# Side-chain replacements in a minibinder against a KilA-N domain protein

The target was a KilA-N DNA-binding domain-containing protein from Nitrospirota, possibly a single domain of it.

Target sequence: MPENQLNGRSLSVIAKDIAEGFVTMNPQLLKRFSAENYKELHQFLRKSQKDIRGQNFPTKDVLAIRKRNVRLQRLHQAVTIVEYSAREKRIPLL

Starting binder sequence: SNKEIDALVTDEIIKLIKKLIKEILPKEAELQTKKLIRFQLKNNPEGLLEYLDALEGEAKDPKKYAKEFKIAKKVVKKIIKIKDNQ

The two are predicted to dock like this:
Amino acid sequence: MPENQLNGRSLSVIAKDIAEGFVTMNPQLLKRFSAENYKELHQFLRKSQKDIRGQNFPTKDVLAIRKRNVRLQRLHQAVTIVEYSAREKRIPLL
Amino acid sequence: SNKEIDALVTDEIIKLIKKLIKEILPKEAELQTKKLIRFQLKNNPEGLLEYLDALEGEAKDPKKYAKEFKIAKKVVKKIIKIKDNQ
Repeated sequence: MPENQLNGRSLSVIAKDIAEGFVTMNPQLLKRFSAENYKELHQFLRKSQKDIRGQNFPTKDVLAIRKRNVRLQRLHQAVTIVEYSAREKRIPLL
Repeated sequence: SNKEIDALVTDEIIKLIKKLIKEILPKEAELQTKKLIRFQLKNNPEGLLEYLDALEGEAKDPKKYAKEFKIAKKVVKKIIKIKDNQ
């Protein structure tokens, strides 16, 4: 079974689901991840952060600002958990 | 220096940040343990600053915690400045 999947989903889809709030990152999701899975998920999460940061700020659109903020919060928490868990397992990221 | 950063990463600041998360996003507070907050302060203070800005934008009453956010962000910005000078 490919280690880059969770319940049959690719890690790129998992990262998108995390940003949208359909998946909440927690340490249990990383329990059976290989070192390569950590690196890939970390890359997809960081790419999502960069994509959102690179979008024009929706200055007068309160709902769009909230959506942007919440997505960045979810991604930051996920990146933090992945990085901390990788450090505990001595898996180098970037 | 790392000694300067360690002096800024106090239990008081960690507890303050965790309190702010708990008051605004209580579900996330359970996942943002003291260990993870300490890790962010030391290893990704820029990301933590962005997170605190977003968290403040989610506050129902922005005036209620304005002083606390100012304190927390000031400490995080000091850590960023020290790391930038290394």

None of these binders was made or assayed, so every structure and binding effect is a prediction.

## Step 1: Leu31Lys and Gln32Met

The short version for Leu31Lys with Gln32Met: much worse predicted binding. Binder Leu31, in helix 3, had rested against target Gln77, while the adjacent loop residue Gln32 only grazed target His76 and Gln77. The variant could not be placed reliably on the target, and neither replacement could be singled out. The starting design was kept.

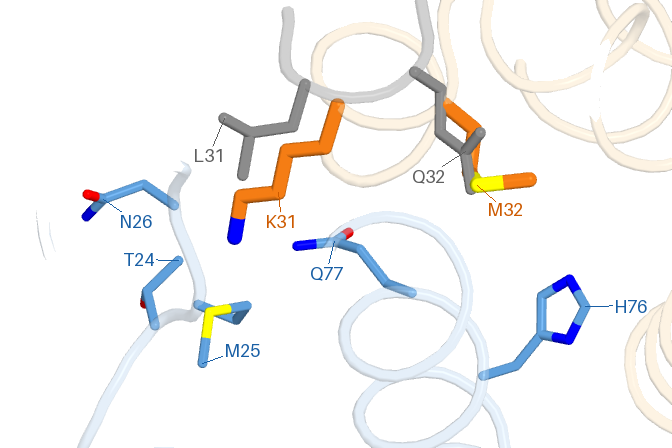
Leu31Lys and Gln32Met near target Thr24, Met25, Asn26, His76 and Gln77, with old side chains gray, new ones orange and target residues blue. Here and below, any dashes link polar atoms that lie close in one sampled model; the text follows the consensus of the predictions, so the two can differ.

## Step 2: Phe39Glu and Glu50Lys

Phe39Glu with Glu50Lys was computed against the starting design; the outcome was strongly negative for binding. Binder Phe39, in helix 4, had lain against target Glu83, Tyr84 and Arg87, and binder Glu50, in helix 5, had formed a salt bridge with target Arg53. No dependable complex emerged. Losing the aromatic surface and putting a positive charge beside arginine were both plausible causes.

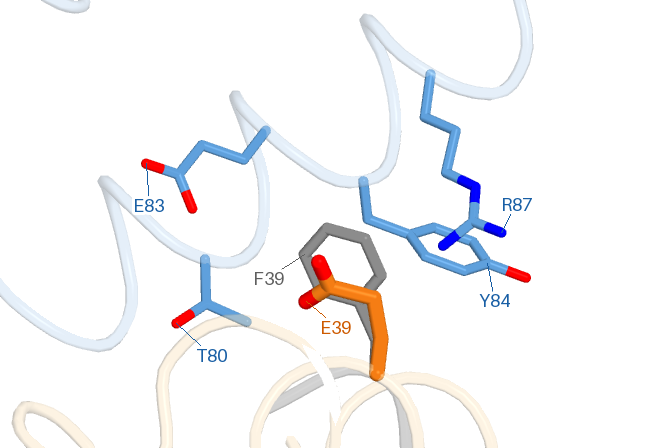
Phe39Glu, overlaid on the earlier design's pose, with target Thr80, Glu83, Tyr84 and Arg87.

## Step 3: Tyr51Glu

For the Tyr51Glu variant, modelled binding to the target deteriorated. Binder Tyr51, in helix 5, had packed against target Gln73 and His76. The variant's position was uncertain, but a flexible, charged glutamate presumably made a poor substitute for the broad ring.

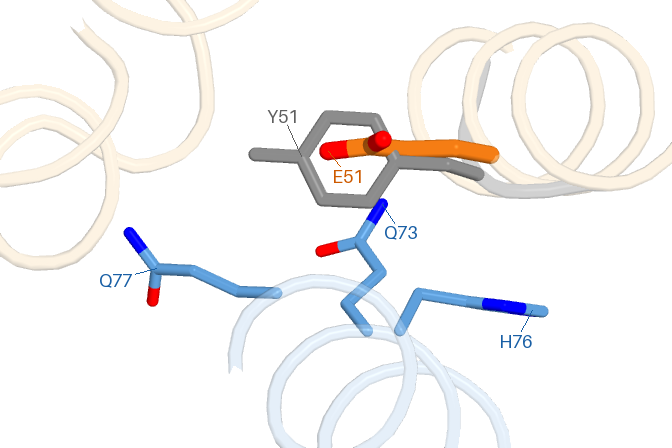
Tyr51Glu beside target Gln73, His76 and Gln77.

## Step 4: Phe39Asp and Gly47Gln

For Phe39Asp with Gly47Gln, the predicted outcome was a large loss of affinity. Aspartate removed the ring that had faced target Tyr84. Glutamine added bulk in binder helix 5, where the Gly47 backbone had hydrogen-bonded to target His76. Either change might have explained why no convincing bound arrangement was found.

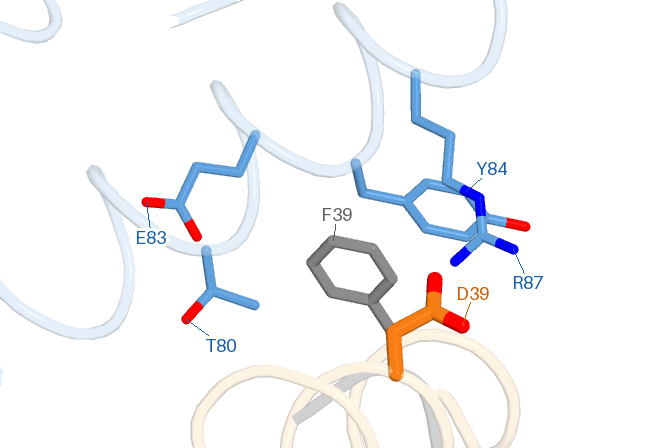
Phe39Asp, superimposed on the earlier design's pose, with target Thr80, Glu83, Tyr84 and Arg87.

## Step 5: Glu28Gln and Tyr51Leu

Glu28Gln with Tyr51Leu on the target: a predicted impairment. Binder Glu28, in helix 3, had touched target Gln77, and glutamine kept its size without the charge. Leucine offered target Gln73 and His76 no flat ring. The binding geometry was unresolved, and although the result echoed step 3, it could not be assigned to Tyr51Leu alone.

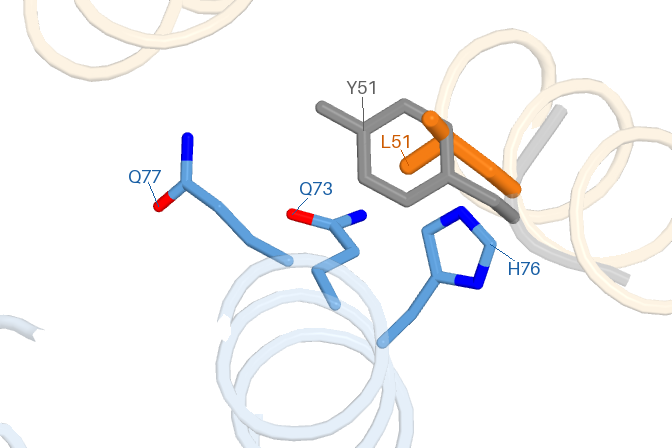
Tyr51Leu with target Gln73, His76 and Gln77.

## Step 6: Leu31Arg

Judged against the best design so far, the Leu31Arg variant's predicted hold on the target was looser. Arginine lay against target Gln77 just as leucine had, so the contacts did not explain the drop. Taken with step 1, it suggested that a long, positive side chain suited this position poorly.

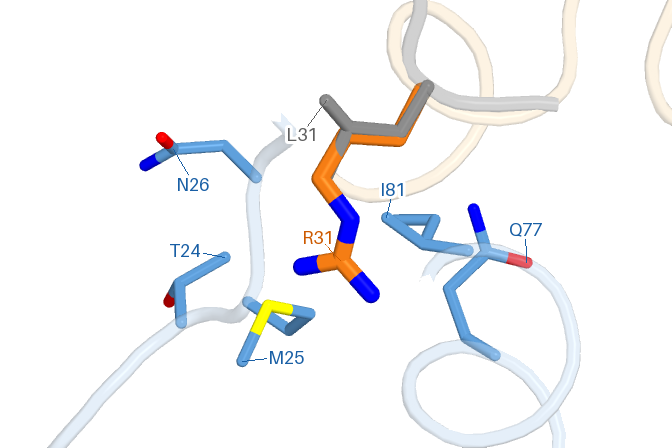
Leu31Arg among target Thr24, Met25, Asn26, Gln77 and Ile81.

## Step 7: Phe39Leu and Leu48His

In short, Phe39Leu with Leu48His was expected to bind much worse. Binder Leu48, in helix 5, had made only marginal contact with target His76, and the variant had no trustworthy placement. Leucine may have been too small to replace binder Phe39, or the more polar histidine may have disturbed helix 5. The starting design remained the best so far.

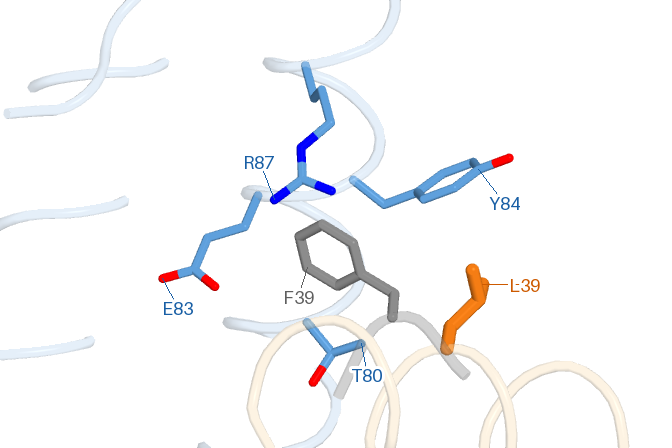
Phe39Leu facing target Thr80, Glu83, Tyr84 and Arg87.

## Step 8: Gln40Ser and Leu55Gln

Gln40Ser with Leu55Gln was computed against the best design so far; the outcome was positive for binding. In binder helix 4, serine kept glutamine's hydrogen bond to target His76 but gave up its contact with target Thr80. In helix 5, Gln55 hydrogen-bonded to target Gln73, which leucine had scarcely reached.

Elsewhere, binder Lys35 met target Tyr84, binder Glu50 met target Leu72, and binder Glu58 hydrogen-bonded to target Asn69, while binder Glu28 and Leu31 stopped packing against target Gln77. Pairing two amides may have helped, though neither replacement was tried alone. Both were carried forward.

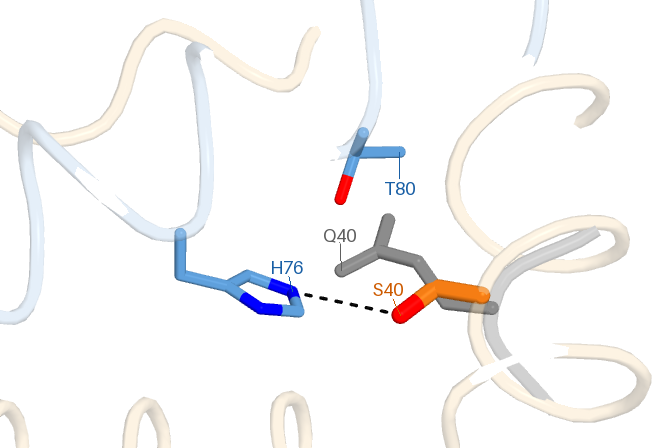
Gln40Ser next to target His76 and Thr80.

## Step 9: Gln32Phe and Asn43Glu

For the variant with Gln32Phe and Asn43Glu, predicted binding improved greatly. The binder's loop residue Gln32 had lacked a consistent partner, whereas phenylalanine spread across target His76, Gln77 and Thr80. In helix 4, Glu43 replaced asparagine's hydrogen bond to target Arg87 with a salt bridge and packing.

Binder Asn44 also reached target His76, and binder Tyr51 gained a backbone hydrogen bond to target Gln73. Binder Glu50 lost packing against target Arg53 but kept the salt bridge. Added buried surface and charge pairing could both have contributed, and both replacements were retained.

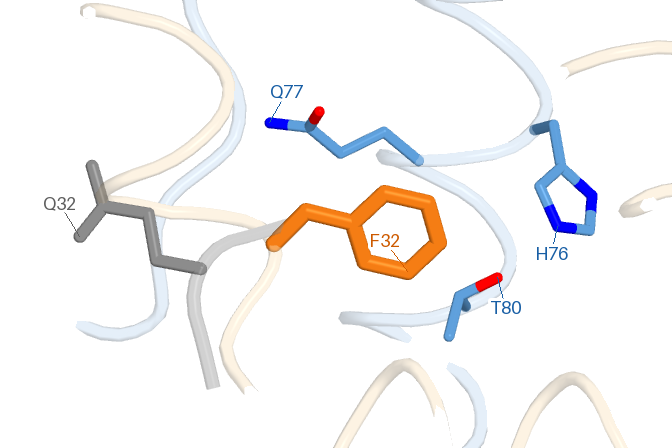
Gln32Phe with target His76, Gln77 and Thr80.

## Step 10: Phe32Tyr and Glu43Asp

The predicted outcome of Phe32Tyr with Glu43Asp was a loss of affinity. Tyrosine preserved the ring contacts and added a hydrogen bond to target His76. The shorter aspartate kept the salt bridge to target Arg87 but no longer lay against it. Binder Gly47 gained a backbone hydrogen bond to target His76, while the contacts that binder Asn44 and Tyr51 had gained in step 9 disappeared. The new hydrogen bonds apparently did not repay these losses, and the pair was dropped.

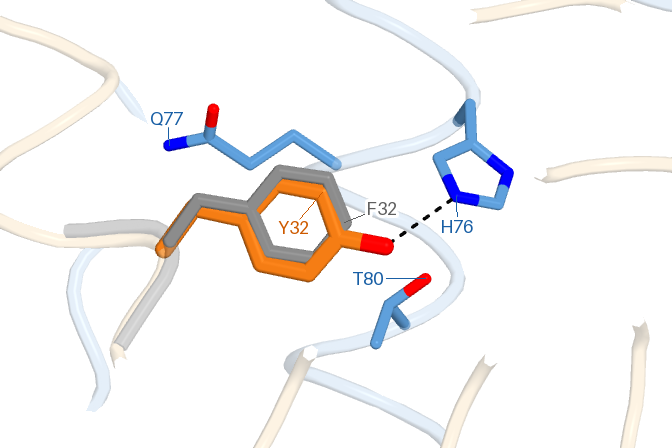
Phe32Tyr alongside target His76, Gln77 and Thr80.

## Step 11: Glu50Leu

Glu50Leu on the target: a large predicted impairment. Leucine touched target Arg53 but could not form glutamate's salt bridge, and contact with target Leu72 vanished. Binder Tyr51 and Gln55 lost their hydrogen bonds to target Gln73, although binder Leu25 now touched that residue and Tyr51 hydrogen-bonded to target Gln77. As a lone replacement, this pointed to the value of the charge pair.

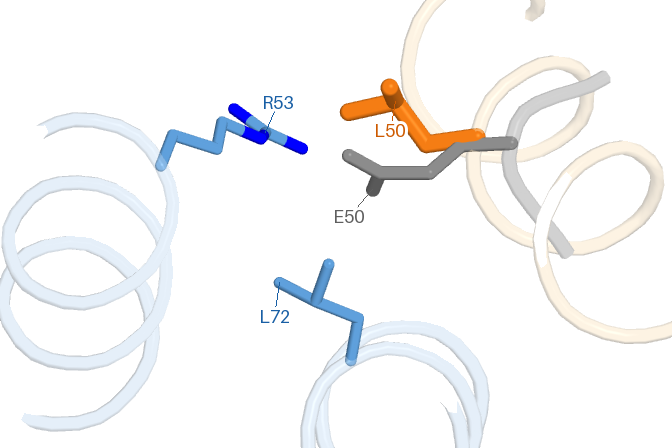
Glu50Leu near target Arg53 and Leu72.

## Step 12: Leu36Met and Phe39Ile

Compared with the best design so far, Leu36Met with Phe39Ile gave a far looser modelled hold. Binder Leu36, in helix 4, had nestled against target Thr80, Ile81 and Tyr84, sharing the tyrosine with binder Phe39. No reliable complex was obtained. Both new residues were hydrophobic, which suggested that this patch also required a particular shape.

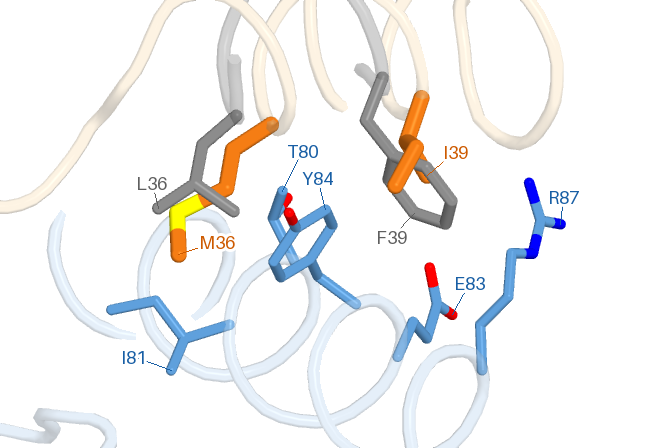
Leu36Met and Phe39Ile with target Thr80, Ile81, Glu83, Tyr84 and Arg87.

## Step 13: Leu36Trp

The short version for Leu36Trp: much weaker computed binding. Tryptophan was perhaps too bulky for the space leucine had filled beside target Thr80, Ile81 and Tyr84, although the variant's placement was too uncertain to confirm a clash.

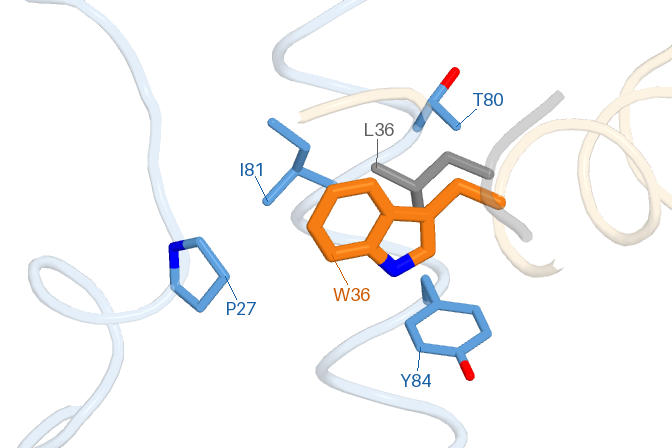
Leu36Trp among target Pro27, Thr80, Ile81 and Tyr84.

## Step 14: Glu58Asn

Computed against the best design so far, Glu58Asn came out positive for binding. Binder Glu58, in helix 5, had leaned on target Arg66 and formed a salt bridge with it. Asparagine kept the packing and traded the bridge for hydrogen bonds, involving both its own backbone and the arginine's. It also touched and hydrogen-bonded to target Asn69. The shorter amide, able to donate as well as accept, seemed to fit more closely. It was carried forward.

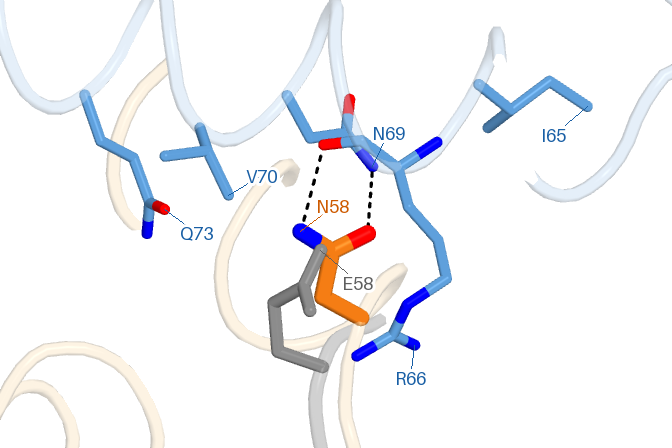
Glu58Asn with target Ile65, Arg66, Asn69, Val70 and Gln73.

## Step 15: Leu36Asp and Asn58Lys

With Leu36Asp and Asn58Lys, predicted binding deteriorated sharply. No well-defined complex remained to inspect. Aspartate would have put a charge against the largely nonpolar patch around target Ile81, while lysine would have replaced the hydrogen-bonding amide with a positive charge near target Arg66. Either could have been responsible.

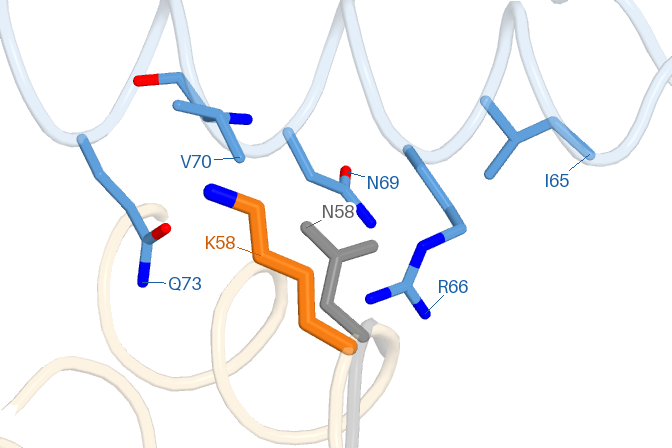
Asn58Lys, laid onto the earlier design's pose, with target Ile65, Arg66, Asn69, Val70 and Gln73.

## Step 16: Tyr51Asn

For Tyr51Asn, the prediction was a loss of affinity. Asparagine still touched target Gln73 and His76 but lacked tyrosine's hydrogen bonds to target Gln73 and Gln77. Binder Gln55 went from hydrogen bonding to simple contact with target Gln73, binder Asn44 left target His76, and binder Leu31 picked up target Thr24. As in steps 3 and 5, a smaller side chain seemed unable to stand in for the ring.

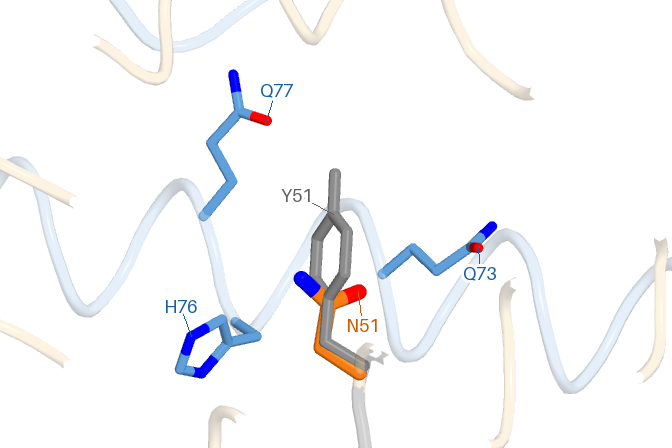
Tyr51Asn facing target Gln73, His76 and Gln77.

## Step 17: Phe39His and Glu50Gln

Phe39His with Glu50Gln on the target: a severe predicted impairment. Histidine stayed against target Glu83 and Tyr84, hydrogen-bonding to the former, but lost target Arg87. Glutamine reduced the salt bridge with target Arg53 to a hydrogen bond. Binder Glu43 also lost its packing and salt bridge with target Arg87, and binder Asn58 its bond to the target Arg66 backbone. Losing both charge pairs plausibly contributed, and neither replacement was kept.

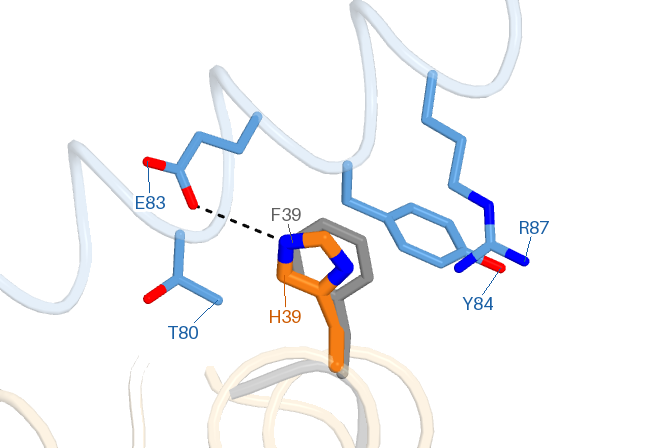
Phe39His beside target Thr80, Glu83, Tyr84 and Arg87.

## The final design

The best design overall came from step 14 and carried Gln32Phe, Gln40Ser, Asn43Glu, Leu55Gln and Glu58Asn. Its interface was modelled with confidence, and it was predicted to bind far better than the start.

Final binder sequence: SNKEIDALVTDEIIKLIKKLIKEILPKEAELFTKKLIRFSLKENPEGLLEYLDAQEGNAKDPKKYAKEFKIAKKVVKKIIKIKDNQ

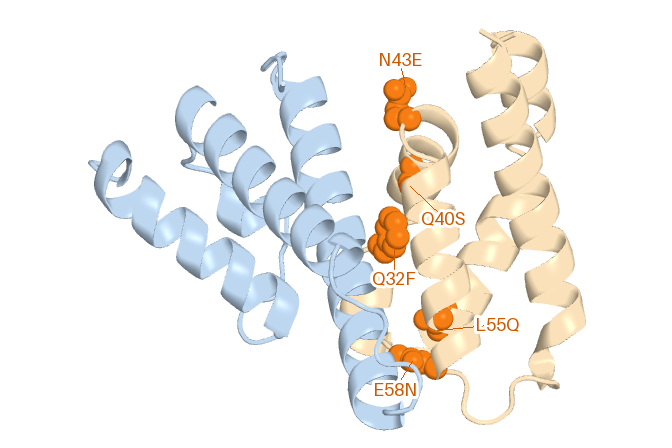
The whole final complex, with the target pale blue, the binder pale orange and side chains that differ from the start as orange spheres.

## What this target wants from a binder

The predictions favored a closely fitted hydrophobic and aromatic surface along the target's helix from Gln73 to Arg87. On the binder, that meant phenylalanine at 32 and 39, leucine at 36 and tyrosine at 51. Around these, they favored binder glutamates at 43 and 50 for target Arg87 and Arg53. Neutral hydrogen-bonding groups suited other sites: serine at 40 for target His76, glutamine at 55 for target Gln73, and asparagine at 58 for target Arg66 and Asn69. The evidence for binder positions 32, 39, 40, 43 and 55 came only from paired replacements.

The predictions argued against removing the binder's rings at 39 or 51, putting bulk or charge at 36, losing the negative charge at 50, or adding a positive one at 31. They did not favor an acid opposite every arginine: beside target Arg66, a short neutral amide did better than a salt bridge.